# Editing a nanobody against a YceI-like protein

The target is a lipid/polyisoprenoid-binding YceI-like domain-containing protein from the fungal group leotiomyceta. Its site spans several strands and loops, mixing hydrophobic side chains with polar and charged ones.

Target sequence: MLRKFLILLCYSAAGALATKGVFNPPKGTSFLTIDYRVGFPMNVTTLDGEVAAVPIVSGTIKGRFNGHIVQNVSSSLEGELESDRGVFTSFDARYLFENDDGERILATVLGATSYSSKDLHGLGYATLRTTIKGLEWVNTAMFVAEWMGRYGGRGAEIEIFELTTGGRIDCDPIHAAFPPS

Starting nanobody (VHH): QVQLVESGGGLVQPGGSLRLSCAASGFDFDKYAMNWVRQPPGKGLEWVSGIWYAENFTIYADSVEGRFTIIRDNDKKMVYLQMTSLKTEDTAVYYCAKDKTWAPWFLGDIEYLDSEGQGTQVTVSS

The two are predicted to dock like this:
């Protein structure tokens, strides 16, 4: 009974995607947003090219955690990223989040930013580490970050999503599914 | 030792055209975005246009988009501003400016620009 129901759901979803693969696309569930501002970058010339160290001067965090980015210890390193598909920089960020109770989350983001004449937009892998009661699960969760900024705004908005499996297209069960149920 | 030398300004009638030039030296020109900013009479600086180095892509203030074209020549270390359909509100001293940083976060932000030249006067009047 349950097995037949699962087969029908997977078959219907696979037919709607019109692509060939092994897995349905992963799902993202919003965890938090950050509206943040950056300060004056400092340039570093390396053997592999130019890198900018970009400080965070403020950030407001809303969602499953509410607080701010701790300035002076939170920054990104942004370097050249060769591509024949457009203009890109690498994005390697470390943030310290803090709420009004002084509880903290250590966050990292590793990804890339794409640039157009209108805006900047990026995607990256994120990690969150904390001992906050009720948020211990984030230490073993997988996250993605998406951000967008506009020129002249001195900052960007970032959203962090929990990443989960979409399941197999063929409906073969995943017994060690991430995260565990 | 950044040096930026603007030229090509003058008096034009409304609807006219003008091409500004900027000769750059004293820095690794190919690694920086270049910009035009202007100072209208009795007003502060306002950003006009920018051009990034890697893909030669351009951005414009809303007030000039569709009328002005920014161009760079990395071989000659030159930046140009081709102005068309000029209006009286375009009257200003125009300055060429280098971004202070390699990263393009601050395209269009005057506080992150180095403006070293004397500028070039553009006057649009009948």
């Amino acid at each position: 009974m349950l097995r037949k129901f699962l087969i029908l759901l997977c078959y219907s979803a696979a037919g709607a995607l019109a692509t060939k693969g092994v897995f349905n696309p992963p799902k993202g569930t919003s965890f938090l947003t950050i509206d943040y501002r950056v300060g004056f970058p400092m340039n570093v010339t390396t053997l592999d090219g130019e890198v900018a160290a970009v400080p965070i001067v403020s950030g407001t965090i809303k969602g499953r955690f509410n607080g701010h980015i701790v300035q002076n210890v939170s920054s990104s390193l942004e370097g050249e990223l060769e591509s024949d598909r457009g203009v890109f920089t690498s994005f390697d960020a470390r943030y310290l989040f803090e709420n009004d109770d002084g509880e903290r989350i250590l966050a990292t983001v590793l990804g890339a930013t794409s640039y157009s004449s209108k805006d900047l937009h990026g995607l990256g892998y994120a990690t969150l580490r904390t001992t906050i009661k009720g948020l211990e699960w984030v230490n073993t969760a997988m996250f993605v970050a998406e951000w967008m900024g506009r020129y002249g705004g001195r900052g960007a908005e970032i959203e962090i999503f929990e990443l989960t499996t979409g399941g197999r297209i063929d409906c073969d069960p995943i017994h060690a599914a991430f995260p565990p149920s | 030792q950044v040096q930026l030398v603007e030229s090509g300004g003058g008096l034009v009638q409304p609807g006219g055209s003008l091409r500004l030039s900027c000769a750059a030296s004293g820095f690794d020109f190919d690694k920086y975005a270049m910009n035009w900013v202007r100072q209208p009479p009795g007003k502060g600086l306002e950003w006009v246009s920018g051009i990034w180095y890697a893909e030669n892509f351009t951005i414009y203030a809303d007030s000039v988009e569709g009328r002005f074209t920014i161009i760079r020549d990395n071989d000659k270390k030159m930046v140009y501003l081709q102005m068309t359909s000029l209006k009286t509100e375009d009257t200003a001293v125009y300055y060429c400016a280098k971004d202070k940083t390699w990263a393009p976060w601050f395209l269009g932000d005057i506080e992150y620009l180095d403006s070293e030249g004397q500028g070039t006067q553009v006057t649009v009047s009948s």

Residues are numbered sequentially along each chain, without an antibody numbering scheme. All structures and outcomes are computed, and none has been confirmed by experiment. Each variant is built from the template, the best design so far.

## T101→I

The T101→I variant, built from the starting design, is predicted to bind about equally well. Binder T101 rests on target P41 and hydrogen-bonds to target N43. Isoleucine lacks the hydroxyl but packs against both residues, which may offset the lost bond. The edit is not kept.

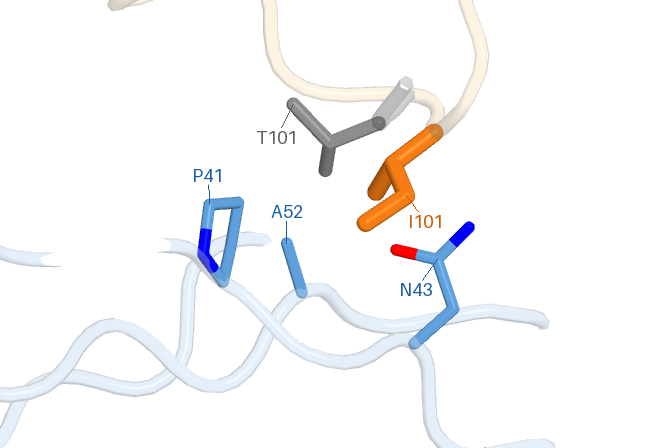
T101→I near target P41, N43 and A52, with the old side chain gray, the new one orange and target residues blue. These views use one predicted model apiece and draw its polar contacts as dashes; the text counts only contacts that most of the models share.

## G108→H

In the G108→H variant, the binder's modelled hold on the target is essentially unchanged. Histidine reaches target Y151, where glycine has no lasting contact. An added contact need not strengthen an interface, and the template keeps glycine.

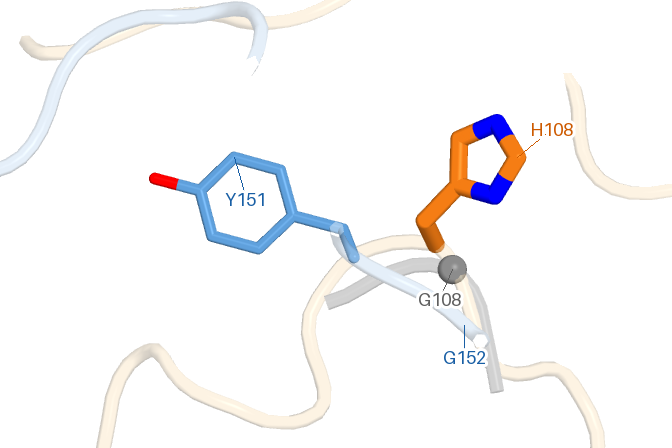
G108→H beside target Y151 and G152.

## F106→L

The F106→L variant's predicted affinity increases. Phenylalanine touches target V38, P41 and R154, whereas leucine keeps only P41. Binder W102 and W105 both gain target A52, although W105 leaves target Y36, V38 and L120. The smaller side chain may let the loop settle better against the strands. This variant becomes the template.

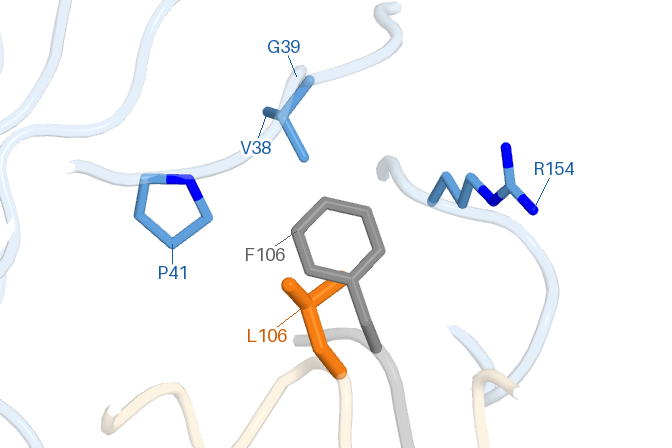
F106→L with target V38, G39, P41 and R154.

## W105→M + L107→F

Built from the new template, the W105→M + L107→F variant is computed to be neither stronger nor weaker. Methionine keeps tryptophan's contacts with target V54 and E78 but loses P41 and A52. Phenylalanine lies against target Y151, which leucine only grazes. The edits may be individually neutral or may cancel, and neither is kept.

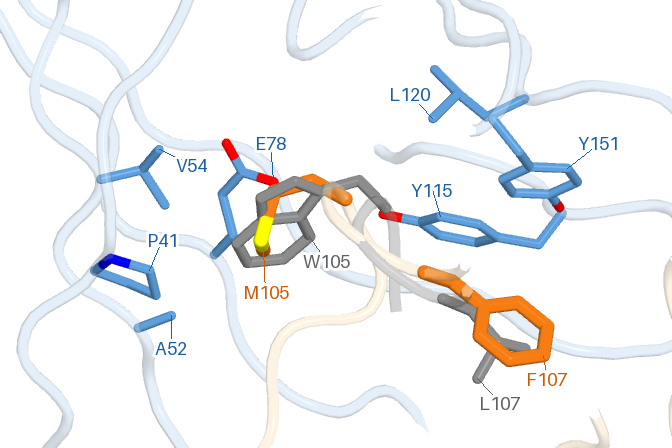
W105→M + L107→F among target P41, A52, V54, E78 and Y151.

## W52→L + F57→I

In the W52→L + F57→I variant, the predicted hold is stronger. Both positions keep their partners: target V87 for binder 52, and target V87, Y115 and S116 for binder 57. Binder Y53 now meets V87 too, and binder T58 gains a backbone hydrogen bond to target S117, although the salt bridge from binder E65 to target K118 disappears.

Smaller aliphatic side chains may fit this patch more closely than aromatic rings, but neither edit can be credited alone. Both enter the template.

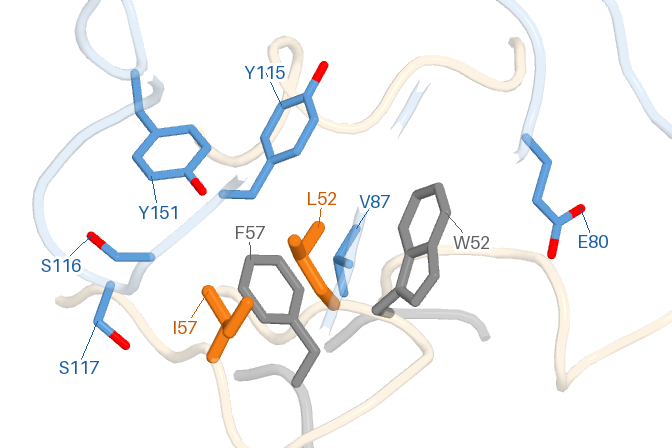
W52→L + F57→I facing target V87, Y115, S116 and S117.

## I59→Y

The I59→Y variant's computed affinity falls sharply. Isoleucine contacts target S117 and Y151, while tyrosine retains only Y151, and binder I57 loses target Y115. The ring is probably too bulky here and disturbs its neighbor. The template keeps I59.

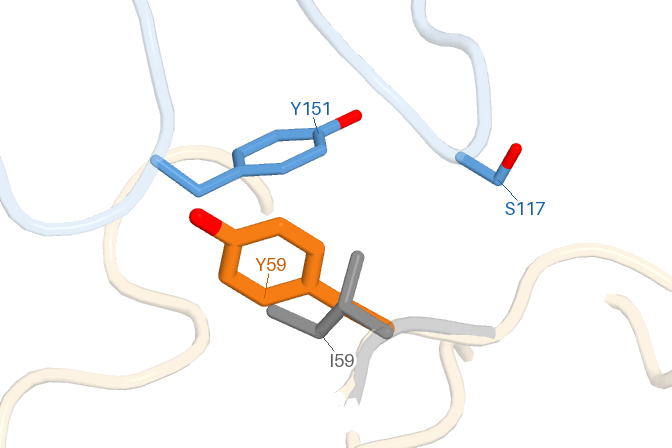
I59→Y beside target S117 and Y151.

## E55→T

The E55→T variant is expected to bind about as well as the template. Glutamate has no stable partner, whereas threonine reaches target V87. Binder Y53 meanwhile loses that same valine, so one contact may simply replace another. The edit is set aside.

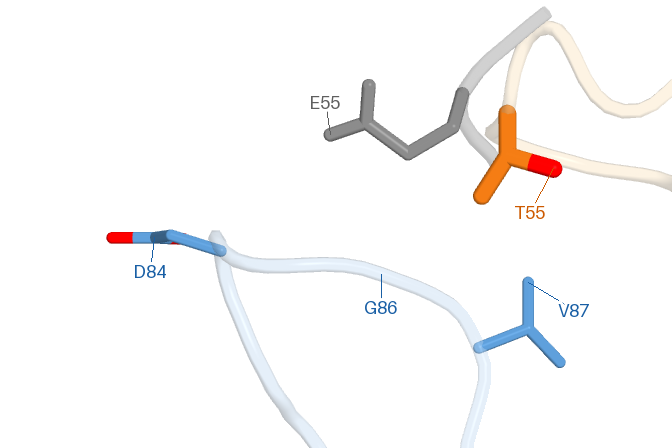
E55→T near target D84, G86 and V87.

## T58→K

In the T58→K variant, the modelled hold stays about the same. Either residue makes the backbone hydrogen bond to target S117, which may explain the tolerance. Binder N56 adds its own backbone bond to that serine without evident benefit, and the template is unchanged.

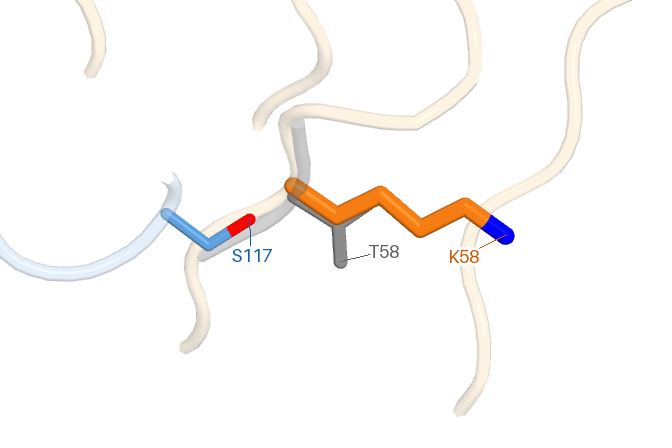
T58→K beside target S117.

## W102→K + W105→S

The W102→K + W105→S variant's predicted affinity decreases greatly. Binder W102 covers target E50, A52, G79, E80 and T89 and makes a backbone hydrogen bond to N43. Binder W105 rests on target V38, P41 and V54 and hydrogen-bonds to E78.

Lysine and serine only brush the target. Although lysine's charge complements the glutamates, it apparently cannot make up for losing both broad rings. Neither edit is kept.

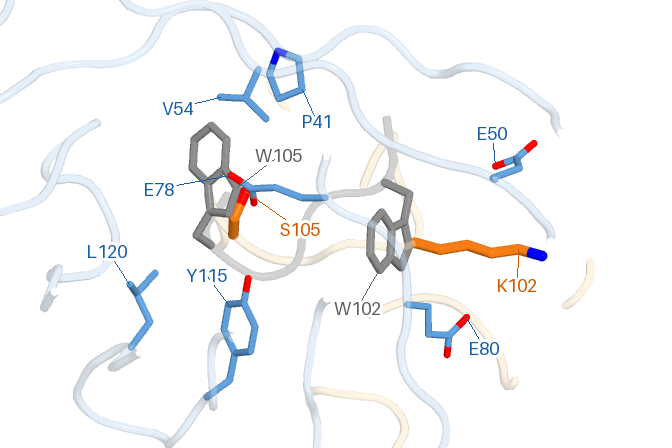
W102→K + W105→S over target P41, E50, V54, E78 and E80.

## E55→Q + W102→L

Compared with the template, the E55→Q + W102→L variant is predicted to be the weaker binder. Glutamine adds a contact with target G86. Leucine keeps the backbone bond to target N43 and touches N43 and E50, but no longer covers A52, G79, E80 or T89. Binder T101 also loses its hydrogen bond to target N43. Reduced coverage is the likelier cause, though the edits are not tested separately. Both are discarded.

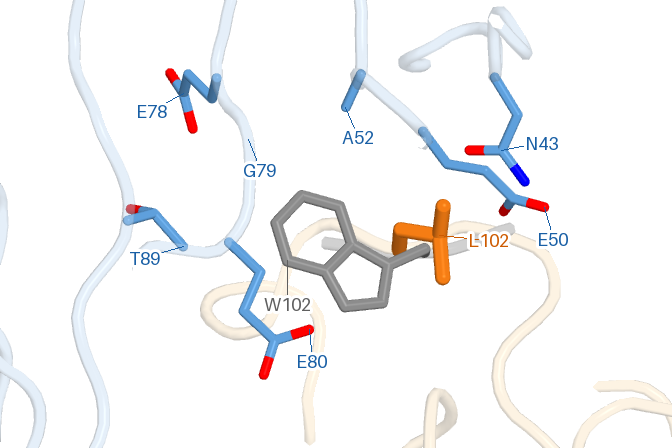
W102→L with target N43, E50, A52, G79, E80 and T89.

## I57→S

In the I57→S variant, the computed hold is weaker. Serine keeps none of isoleucine's contacts with target V87, Y115 and S116, and binder T58 loses its backbone bond to target S117. A small polar side chain seems unable to fill this patch, so I57 stays.

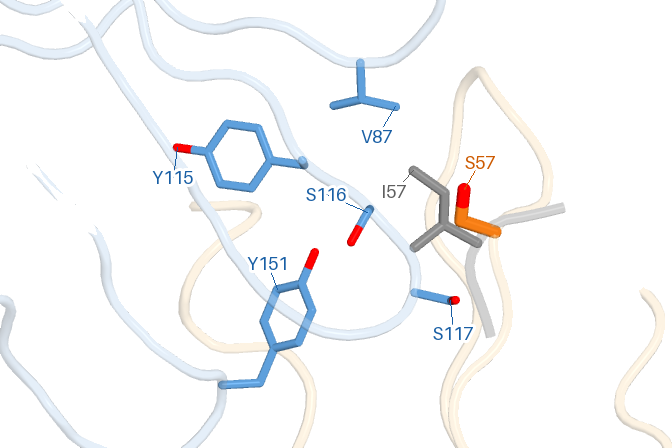
I57→S facing target V87, Y115, S116 and S117.

## I57→R

The I57→R variant's predicted affinity drops steeply. Arginine still touches target V87 and hydrogen-bonds to the backbone of Y115, but gives up isoleucine's packing against Y115 and S116. New polar contacts elsewhere do not compensate. The position appears to suit a compact hydrophobic group, and the edit is dropped.

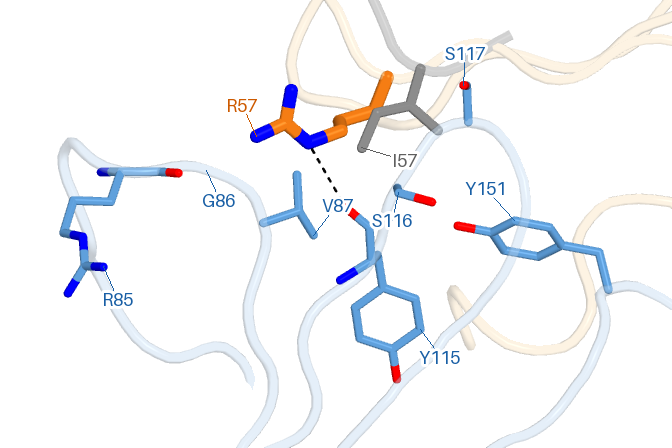
I57→R among target G86, V87, Y115, S116 and S117.

## E55→T + E111→Q

The E55→T + E111→Q variant is modelled as neither stronger nor weaker than the template. Binder 55 has no persistent contact before or after. Binder E111 forms a salt bridge with target R154, which glutamine replaces with a hydrogen bond and packing, suggesting that the charge is dispensable. Neither edit is carried forward.

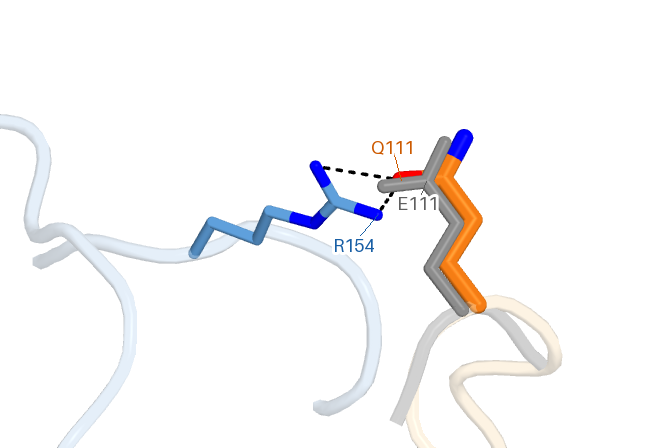
E111→Q beside target R154.

## I57→S + L107→Y

In the I57→S + L107→Y variant, the predicted hold is far weaker, and the binder shifts on the target. Serine leaves target V87 and Y115, hydrogen-bonding instead to the backbone of S116 and S117. Binder 107 moves from target Y151 to P41, while binder T101 loses target P41 and N43. The decline exceeds that of I57→S alone, implying that tyrosine adds harm in this setting. The template stands.

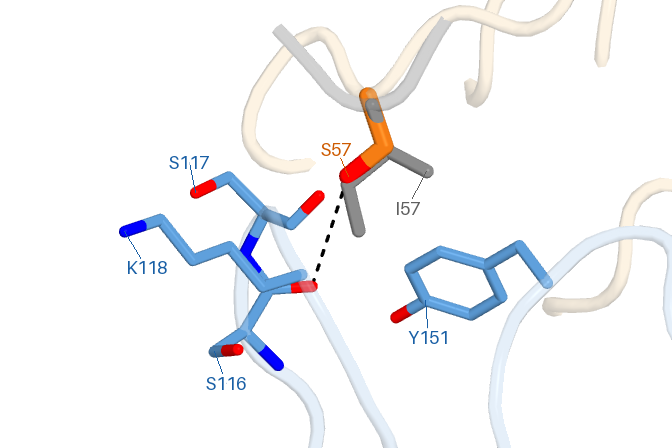
I57→S near target S116, S117, K118 and Y151, with the old binder superimposed on the new pose.

## T58→E + T101→G

The T58→E + T101→G variant's computed affinity increases. Glutamate preserves the backbone bond to target S117. Glycine gives up threonine's packing on target F40 and P41 and only skims N43. Elsewhere, binder N56 gains a backbone bond to target S117, and binder W105 trades target V38 for packing on A52 and E78. Glycine may free the loop to reseat, but the contacts do not reveal which edit matters. Both are kept.

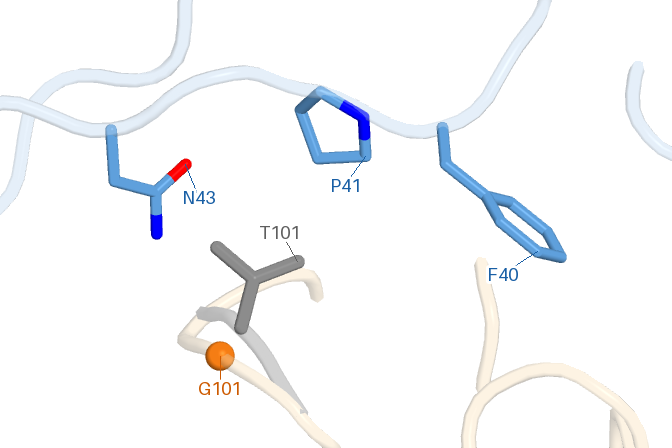
T101→G near target F40, P41 and N43.

## W52→L + F57→I + T58→E + T101→G + F106→L

The best design carries these five edits and is predicted to bind far more strongly than the start, with a confidently modelled interface.

Final sequence: QVQLVESGGGLVQPGGSLRLSCAASGFDFDKYAMNWVRQPPGKGLEWVSGILYAENIEIYADSVEGRFTIIRDNDKKMVYLQMTSLKTEDTAVYYCAKDKGWAPWLLGDIEYLDSEGQGTQVTVSS

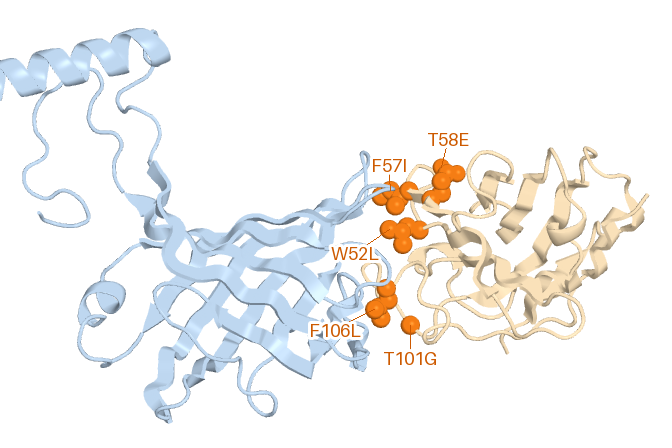
The whole final complex, with the target pale blue, the binder pale orange and side chains that differ from the start as orange spheres.

The predictions favor a binder that covers two main patches. On the strands around target A52, V54 and E78 to E80, they favor tryptophan at binder 102 and a sizeable hydrophobic residue at 105, where methionine is tolerated alongside L107→F. Around target V87, Y115 to S117 and Y151, they favor compact aliphatic residues at binder 52, 57 and 59, supported by backbone hydrogen bonds to target S117.

Leucine is preferred to phenylalanine at binder 106, and binder G101 and E58 are favored as a pair. Binder D109 and E111 meet target R154, although a neutral hydrogen-bonding residue appears sufficient at 111. The predictions argue against serine or arginine at binder 57, tyrosine at 59, tyrosine at 107 together with S57, and combinations that remove the broad ring of W102.